The starting design is a 67-residue helical minibinder directed at a DNA-binding helix-turn-helix protein from the Terrabacteria group.

Target sequence: MGKLYLGDSMLSERLLDIRDEAELNQEDMAEILKVSQSNYSRWENGKELIPLSKLNILCNHFKVSMDYVIGITRTSKSTKKYKFSNEIIGQRLKEFRKSNEITQTELANILNTTQSTISAYESGKTTLLTAFALEIVNKYNISLDWLCGRK

Starting binder sequence: MDPYAILQVYAVQNSSKFSEEEQDAFFDYIDDGPDEDSEEFQRLLAAVLAGDVEAVKEVIREIIESQ

In silico complex, binder last:
Amino acid sequence: MGKLYLGDSMLSERLLDIRDEAELNQEDMAEILKVSQSNYSRWENGKELIPLSKLNILCNHFKVSMDYVIGITRTSKSTKKYKFSNEIIGQRLKEFRKSNEITQTELANILNTTQSTISAYESGKTTLLTAFALEIVNKYNISLDWLCGRK
Amino acid sequence: MDPYAILQVYAVQNSSKFSEEEQDAFFDYIDDGPDEDSEEFQRLLAAVLAGDVEAVKEVIREIIESQ
């Protein structure tokens, strides 16, 4: 995970708020997400970013939108449960890129990665990193829920 | 560059050096958001940065066997 360099660290605060409202400890959260408590603690403390697949599980379980968790919106409700799919994210990433008239190489430069990695994301071979997803949604004012197939 | 991004770039660029099972395990490991400070992650990252394919394979095999 990259280090936090912008003041937009609402994700870790919202994870804590969600856990506190549910009256759960960090071990309970780790059990829900099927990770170690240490791993979850690092996400909640802002040391690493929760991966999109685990964020999807969290949002389904607690009935909150991804946009709420990352601080884009103040309304939390999302009652529908969604399947996580690298293929869907890849399709949405390509759609986003084409609608903004950005090549794979240009997007790779924006995110400081390689064109072949963008291609791998768009084909669904691997998961778009949360850090890159946040850069995209914040820079282009799009919904993370939309990007991840949750609307 | 983000350590997870470094691993993804390497896995994509060097995929032909790995079996399908190794490739799947490598991407699945990265995609699960493993603890960056773990010994396993740091060994994998060090092997990748050194360009040591055999060391990368060794870590990947240990990941497969730990499942």

Every structure and outcome here is computed, not measured in an assay.

On binder helix 1, Y4 and A5 rest on target L129 and F132, while V9 and V12 lie against target T114 and S116. Binder Q8 hydrogen-bonds to target Y121, T126 and the T127 backbone. From helix 2, F27 lies against target K125 and T126, and D31 hydrogen-bonds to target T126 and T127. In the acidic loop that follows, binder D35 and D37 form salt bridges with target R42, and D35 and E36 sit near the like-charged target E48.

Each variant is built on and compared with the best design so far, and its changes are dropped unless described as kept.

## Variant 1: E22Q and D35P

For the E22Q/D35P variant, the interface with the target is predicted to bind far worse. Binder position 22, in helix 2, makes no consistent contact either way. P35 rests on target N39 but cannot form the aspartate's salt bridge with R42. Binder Y4, A5 and V9 also lose their packing, so the disturbance reaches beyond the loop.

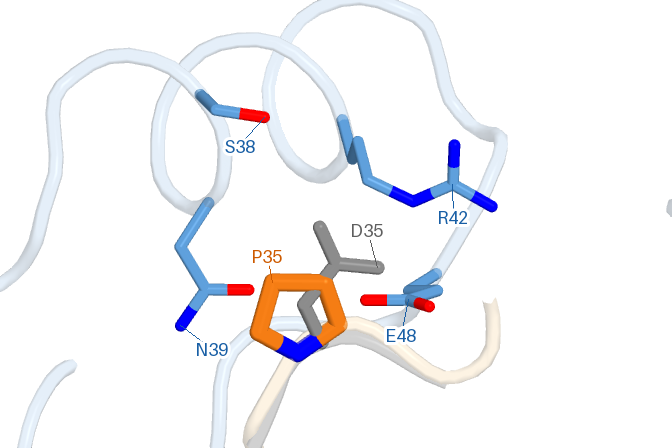
D35P is shown with target S38, N39, R42 and E48, with the old side chain gray, the new one orange and target residues blue. Here and below, any dashes link polar atoms that lie close in one sampled model; the description keeps to bonds found in a majority of the models.

## Variant 2: P3N and A5I

In the P3N/A5I variant, the binder's predicted hold on the target is much weaker. No reliable pose emerges. Binder P3 has no lasting contact to lose, whereas A5 fits against target F132. A branched isoleucine may crowd that spot, though removing the proline could also alter the start of helix 1.

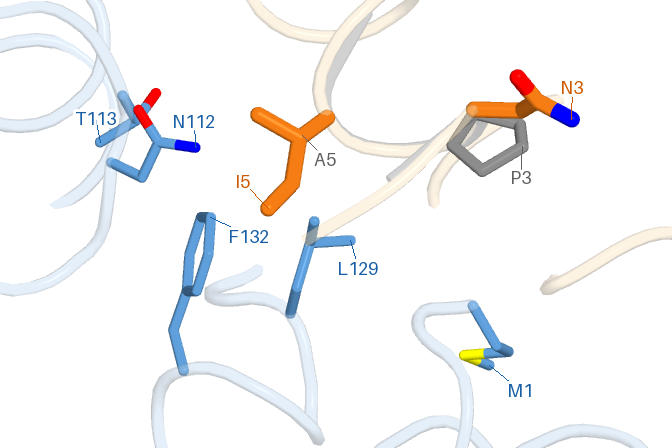
A5I and P3N are overlaid on the earlier pose, with target N112, T113, L129 and F132.

## Variant 3: F27V and D35T

The predicted affinity for F27V/D35T is severely compromised. The binder cannot be placed with confidence. Valine offers less surface than the F27 ring that covers target K125 and T126, and threonine lacks the charge that pairs D35 with target R42. Either loss could contribute.

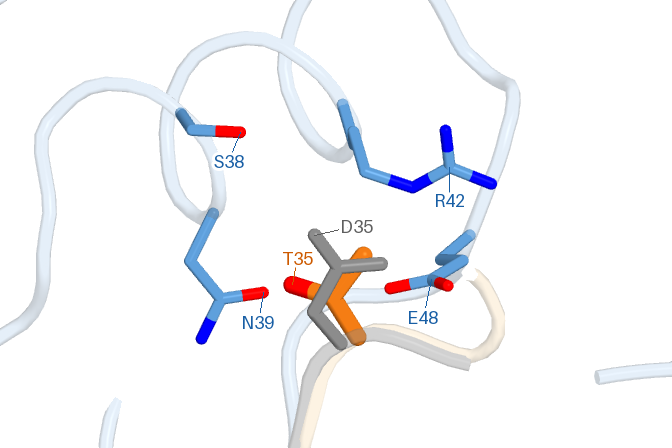
D35T is overlaid on the earlier pose, with target S38, N39, R42 and E48.

## Variant 4: Y4E and D35P

In this model, Y4E with D35P appears to leave the binder far worse at binding the target. Its placement is uncertain. Glutamate puts a charge where Y4 meets the nonpolar target L129, plausibly a poor match, while proline again removes a salt bridge to target R42.

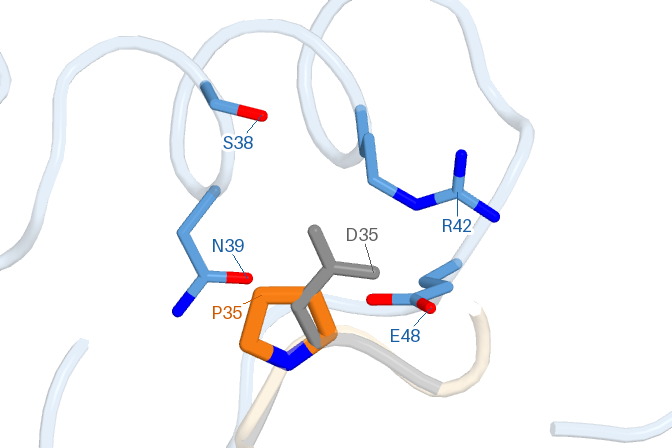
D35P is overlaid on the earlier pose, with target S38, N39, R42 and E48.

## Variant 5: P3S and Q13W

For the P3S/Q13W variant, the modelled interface binds much worse. Binder position 3 remains out of steady contact. On helix 1, Q13 only grazes target T114 and S116, and tryptophan grazes S116 alone. These small differences do not explain so large a drop.

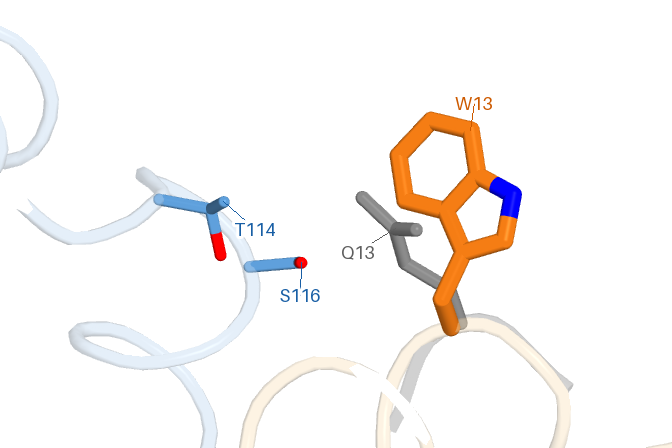
Q13W is shown with target T114 and S116.

## Variant 6: D2W and Q8I

With D2W and Q8I, the binder's computed hold is far weaker. No dependable pose is found. Binder D2, near the N terminus, only brushes target A131, but Q8 hydrogen-bonds to target Y121, T126 and T127. Isoleucine cannot make those bonds, a likely cost, although the bulky W2 may add to it.

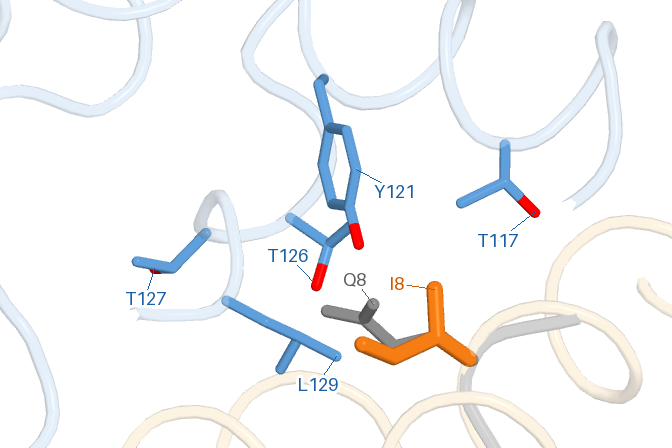
Q8I is overlaid on the earlier pose, with target Y121, T126, T127 and L129.

## Variant 7: Q13E and L44G

The predicted affinity for Q13E/L44G is improved. Where glutamine makes only glancing contact, E13 hydrogen-bonds to target T114 and S116, whose hydroxyls are good donors for a carboxylate. Binder V12 gains contact with target T117, while A5 leaves target F132. Position 44, in binder helix 3, has no steady target contact before or after. E13 is thus the likelier contributor, though it is not tested alone. Both changes are kept.

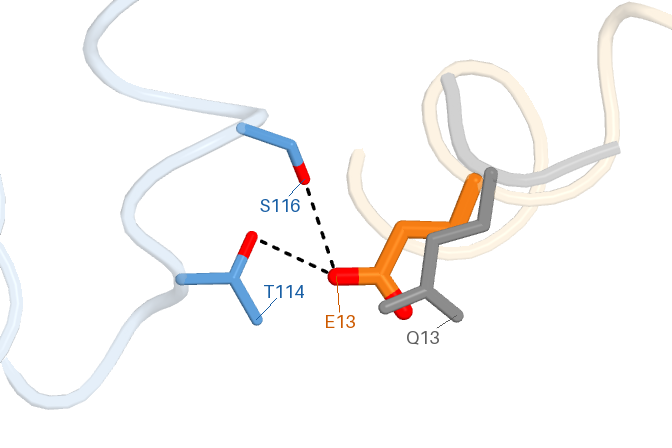
Q13E is shown with target T114 and S116.

## Variant 8: D2L and E36Q

In this model, D2L with E36Q appears to make the binder better at binding the target. L2 packs against target E48 and L49, where D2 had only skimmed target L129 and A131. Q36 removes a negative charge beside target E48 and hydrogen-bonds to it, also touching target R42 and bonding through its backbone to N39. Relief of repulsion plausibly helps. Binder Y4 moves from target L129 toward N39, and V9 leaves target T114. Both changes are kept.

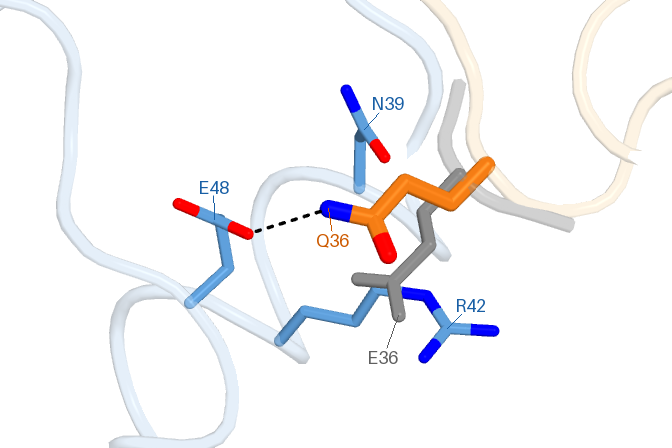
E36Q is shown with target N39, R42 and E48, with the old binder overlaid on the new pose.

## Variant 9: L2A and F27Y

For the L2A/F27Y variant, the interface is expected to bind far worse. The short A2 loses leucine's contact with target E48 and L49, and binder Y4 loses its hydrogen bond to target N39. Y27 still lies on target K125 and T126. The visible loss is near the binder's N terminus, but a cost from the added hydroxyl cannot be excluded.

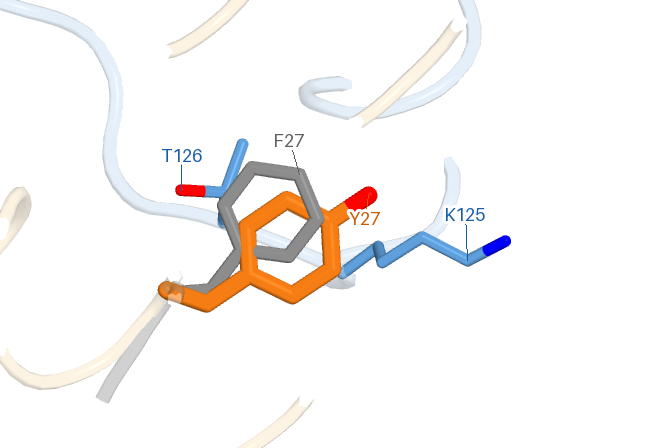
F27Y is shown with target K125 and T126.

## Variant 10: V9A and D35P

In the V9A/D35P variant, the predicted hold on the target is much weaker. The binder adopts a different pose. In the best design so far, D35 hydrogen-bonds to target S36 and S38, whereas P35 has no steady partner. V9 has no stable contact at this stage, and A9 only brushes target P51 and L129.

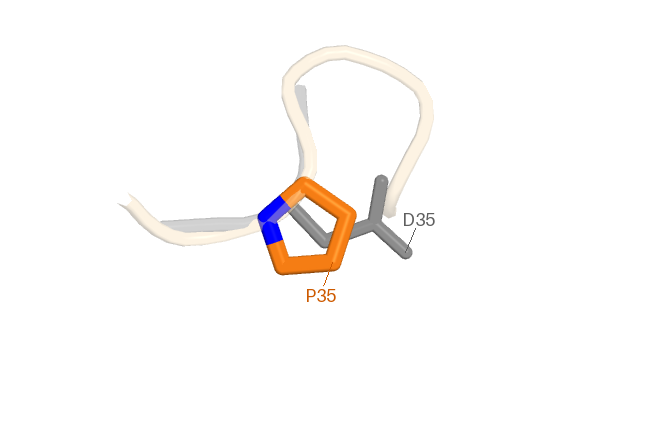
D35P is shown with the old binder overlaid on the new pose, and no target residue is near enough to draw.

## Variant 11: P3A and F27W

The computed affinity for P3A/F27W is heavily compromised. A3 loses the proline's faint contact with target E48, and W27 remains on target K125 and T126. Binder L2 comes away from target E48 and L49, and Y4 from target N39. Either a looser start to helix 1 or the larger ring could displace them.

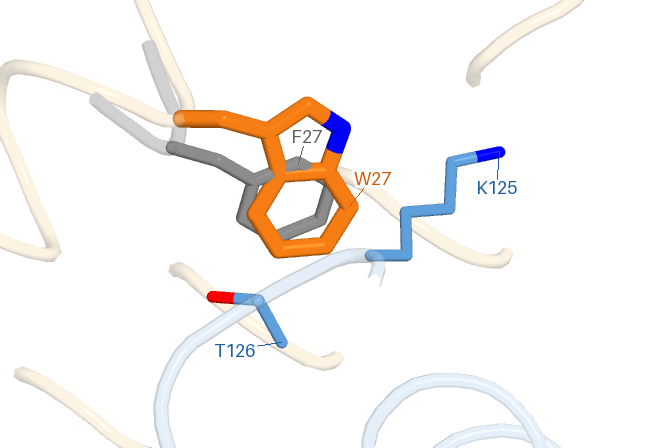
F27W is shown with target K125 and T126.

## Variant 12: P3L and D37N

In this model, P3L with D37N appears to leave the binder much worse at binding. The pose changes, and neither new residue makes steady contact. Binder D37 hydrogen-bonds to target S38 and forms a salt bridge with R42, which neutral asparagine cannot reproduce. That may loosen the loop, though P3 is lost as well.

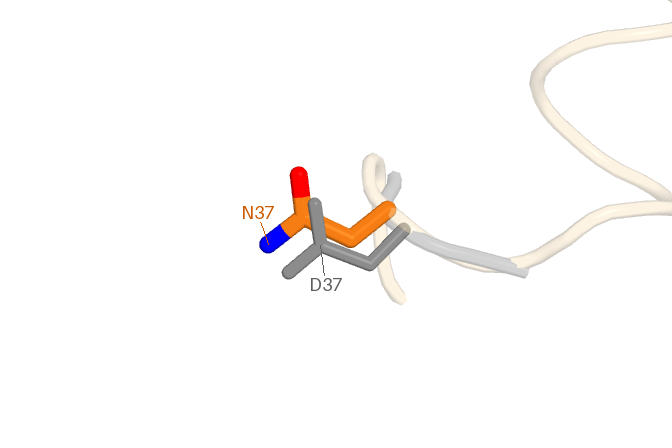
D37N is shown with the old binder overlaid on the new pose, and no target residue is near enough to draw.

## Variant 13: Y4L and D35P

For the Y4L/D35P variant, the interface is predicted to bind better. The pose shifts. Binder Y4 had engaged target N39, E48 and P51, whereas L4 settles on target L129, a good nonpolar match. Binder A5 and V9 regain target F132 and T114, and E13 bonds again to target S116. In exchange, L2 leaves target E48 and L49, and P35 gives up the bonds to target S36 and S38.

Because D35P also appears in variants predicted to bind far worse, L4 reseating helix 1 is the more plausible explanation, though the pair is not separated. Both changes are kept.

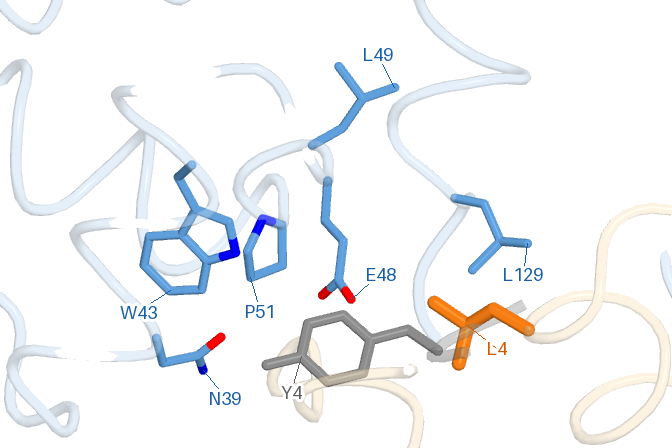
Y4L is shown with target N39, E48, P51 and L129.

## Variant 14: M1R and D32F

With M1R and D32F, the modelled hold on the target is far weaker. No trustworthy pose results. Binder M1 lies against target N112 and T113, while D32, in helix 2, skims target W43, P51 and S53. Arginine adds charge at the first site and phenylalanine adds bulk at the second, and their effects cannot be told apart.

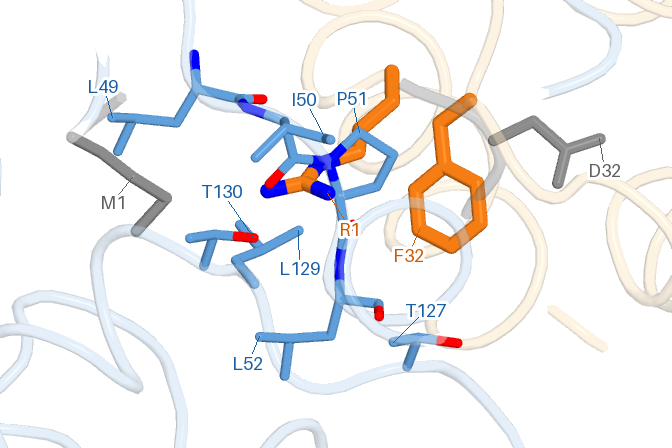
M1R and D32F are overlaid on the earlier pose, with target L49, P51, T127 and L129.

## Variant 15: Q8W and D32V

The predicted affinity for Q8W/D32V is greatly compromised. The binder has no well-defined placement. Tryptophan is probably too large for the site Q8 fills among target Y121, T126 and L129, and cannot copy the amide's hydrogen bonding. V32 also removes a charge at the edge of the interface.

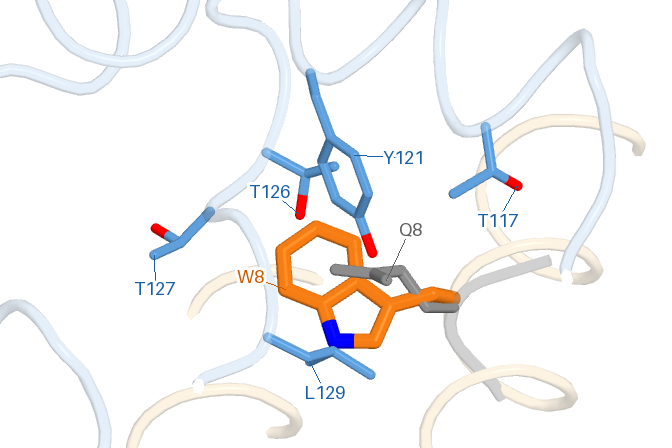
Q8W is overlaid on the earlier pose, with target Y121, T126, T127 and L129.

## Variant 16: L4N and E13L

In this model, L4N with E13L appears to make the binder far worse at binding. The pose is unresolved. Each change reverses the chemistry of a contact: polar asparagine replaces the leucine on target L129, and nonpolar leucine replaces the glutamate bonded to target T114 and S116.

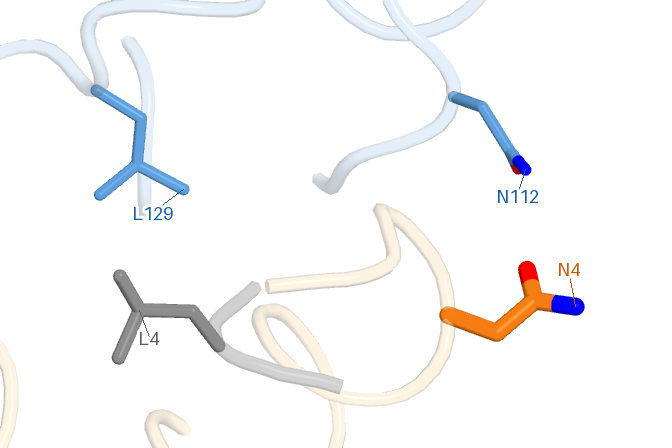
L4N is overlaid on the earlier pose, with target N112 and L129.

## Variant 17: Q8E and D32N

For the Q8E/D32N variant, the computed interface binds much worse. In a different pose, E8 pairs with target R42 near E48, away from the glutamine's site, and N32 makes no lasting contact. Glutamate matches glutamine in size but cannot donate a hydrogen bond, which suggests that the site needs the amide itself.

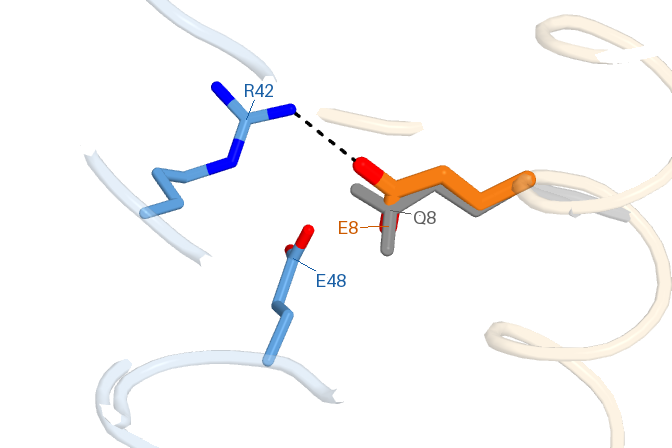
Q8E is shown with target R42 and E48, with the old binder overlaid on the new pose.

## Variant 18: V12L and Q36Y

In the V12L/Q36Y variant, the binder's predicted hold is far weaker. Y36 extends the loop's contact from target E48 to N39, R42 and W43. L12 meets target T117 and T126 in place of valine's S116 and A120. The pose shifts, and binder L4, A5 and V9 lose their former partners. The added contacts apparently do not make up for unseating helix 1.

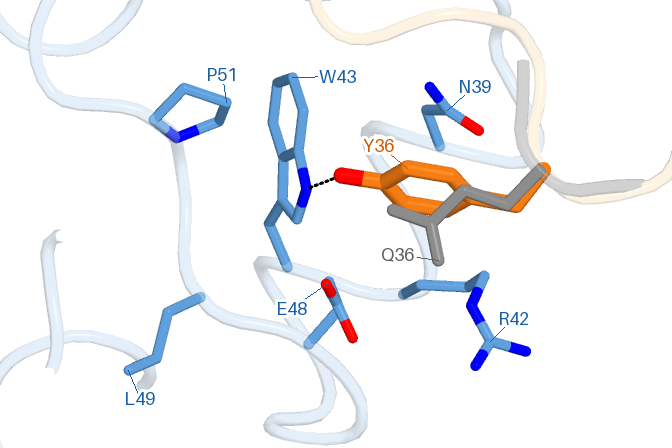
Q36Y is shown with target N39, R42, W43 and E48, with the old binder overlaid on the new pose.

## Variant 19: L2Q and E13K

The predicted affinity for L2Q/E13K is compromised. Binder position 2 only brushes target A131 and F132 with either side chain. K13, however, loses the glutamate's hydrogen bonds to target T114 and S116, making the charge reversal the likelier cause.

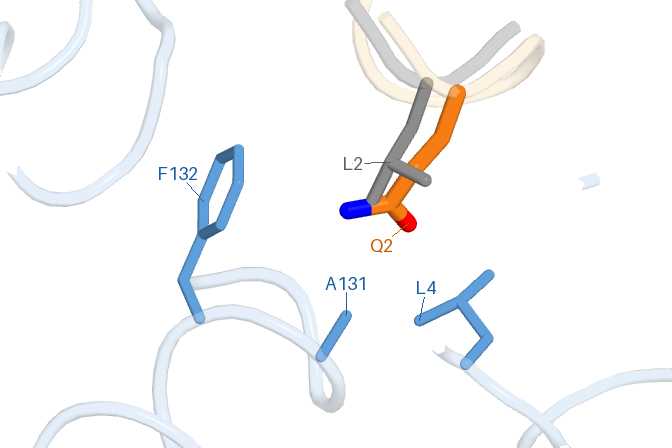
L2Q is shown with target L4, A131 and F132.

## The final design

Variant 13 is the best design overall, carrying D2L, Y4L, Q13E, D35P, E36Q and L44G. It has a confidently modelled interface and is predicted to bind far better than the start.

Final binder sequence: MLPLAILQVYAVENSSKFSEEEQDAFFDYIDDGPPQDSEEFQRGLAAVLAGDVEAVKEVIREIIESQ

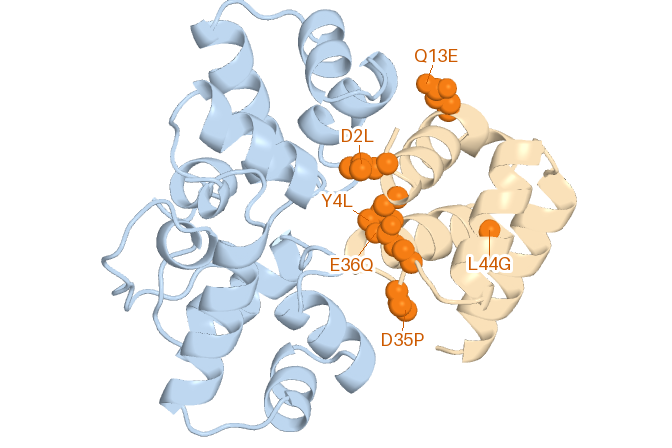
The final complex is shown with the target pale blue, the binder pale orange and side chains that differ from the start as orange spheres.

## What this target wants from a binder

Because the changes come in pairs, preferences at single positions are inferences. The predictions favor binder helix 1 seated along the target surface from T114 to F132. That means leucine at position 4 against target L129, alanine at 5 against F132, and compact valines at 9 and 12 against T114, S116 and A120. Polar partners matter too: glutamine at 8 for target Y121, T126 and T127, and glutamate at 13 for target T114 and S116.

On helix 2, the favored design retains F27 over target K125 and T126, and D31 bonded to target T126 and T127, although D31 is never varied. In the loop, the predictions favor an acid at 37 for target R42 and a neutral amide at 36 beside target E48. Proline at 35 appears acceptable only in some contexts.

They disfavor replacing binder Q8 or F27, placing small polar or charged residues at 4, removing the acid at 13, and adding bulk that shifts helix 1. Every variant replacing P3 or D32 also fares far worse, so both are best retained, although their sparse target contacts do not explain why.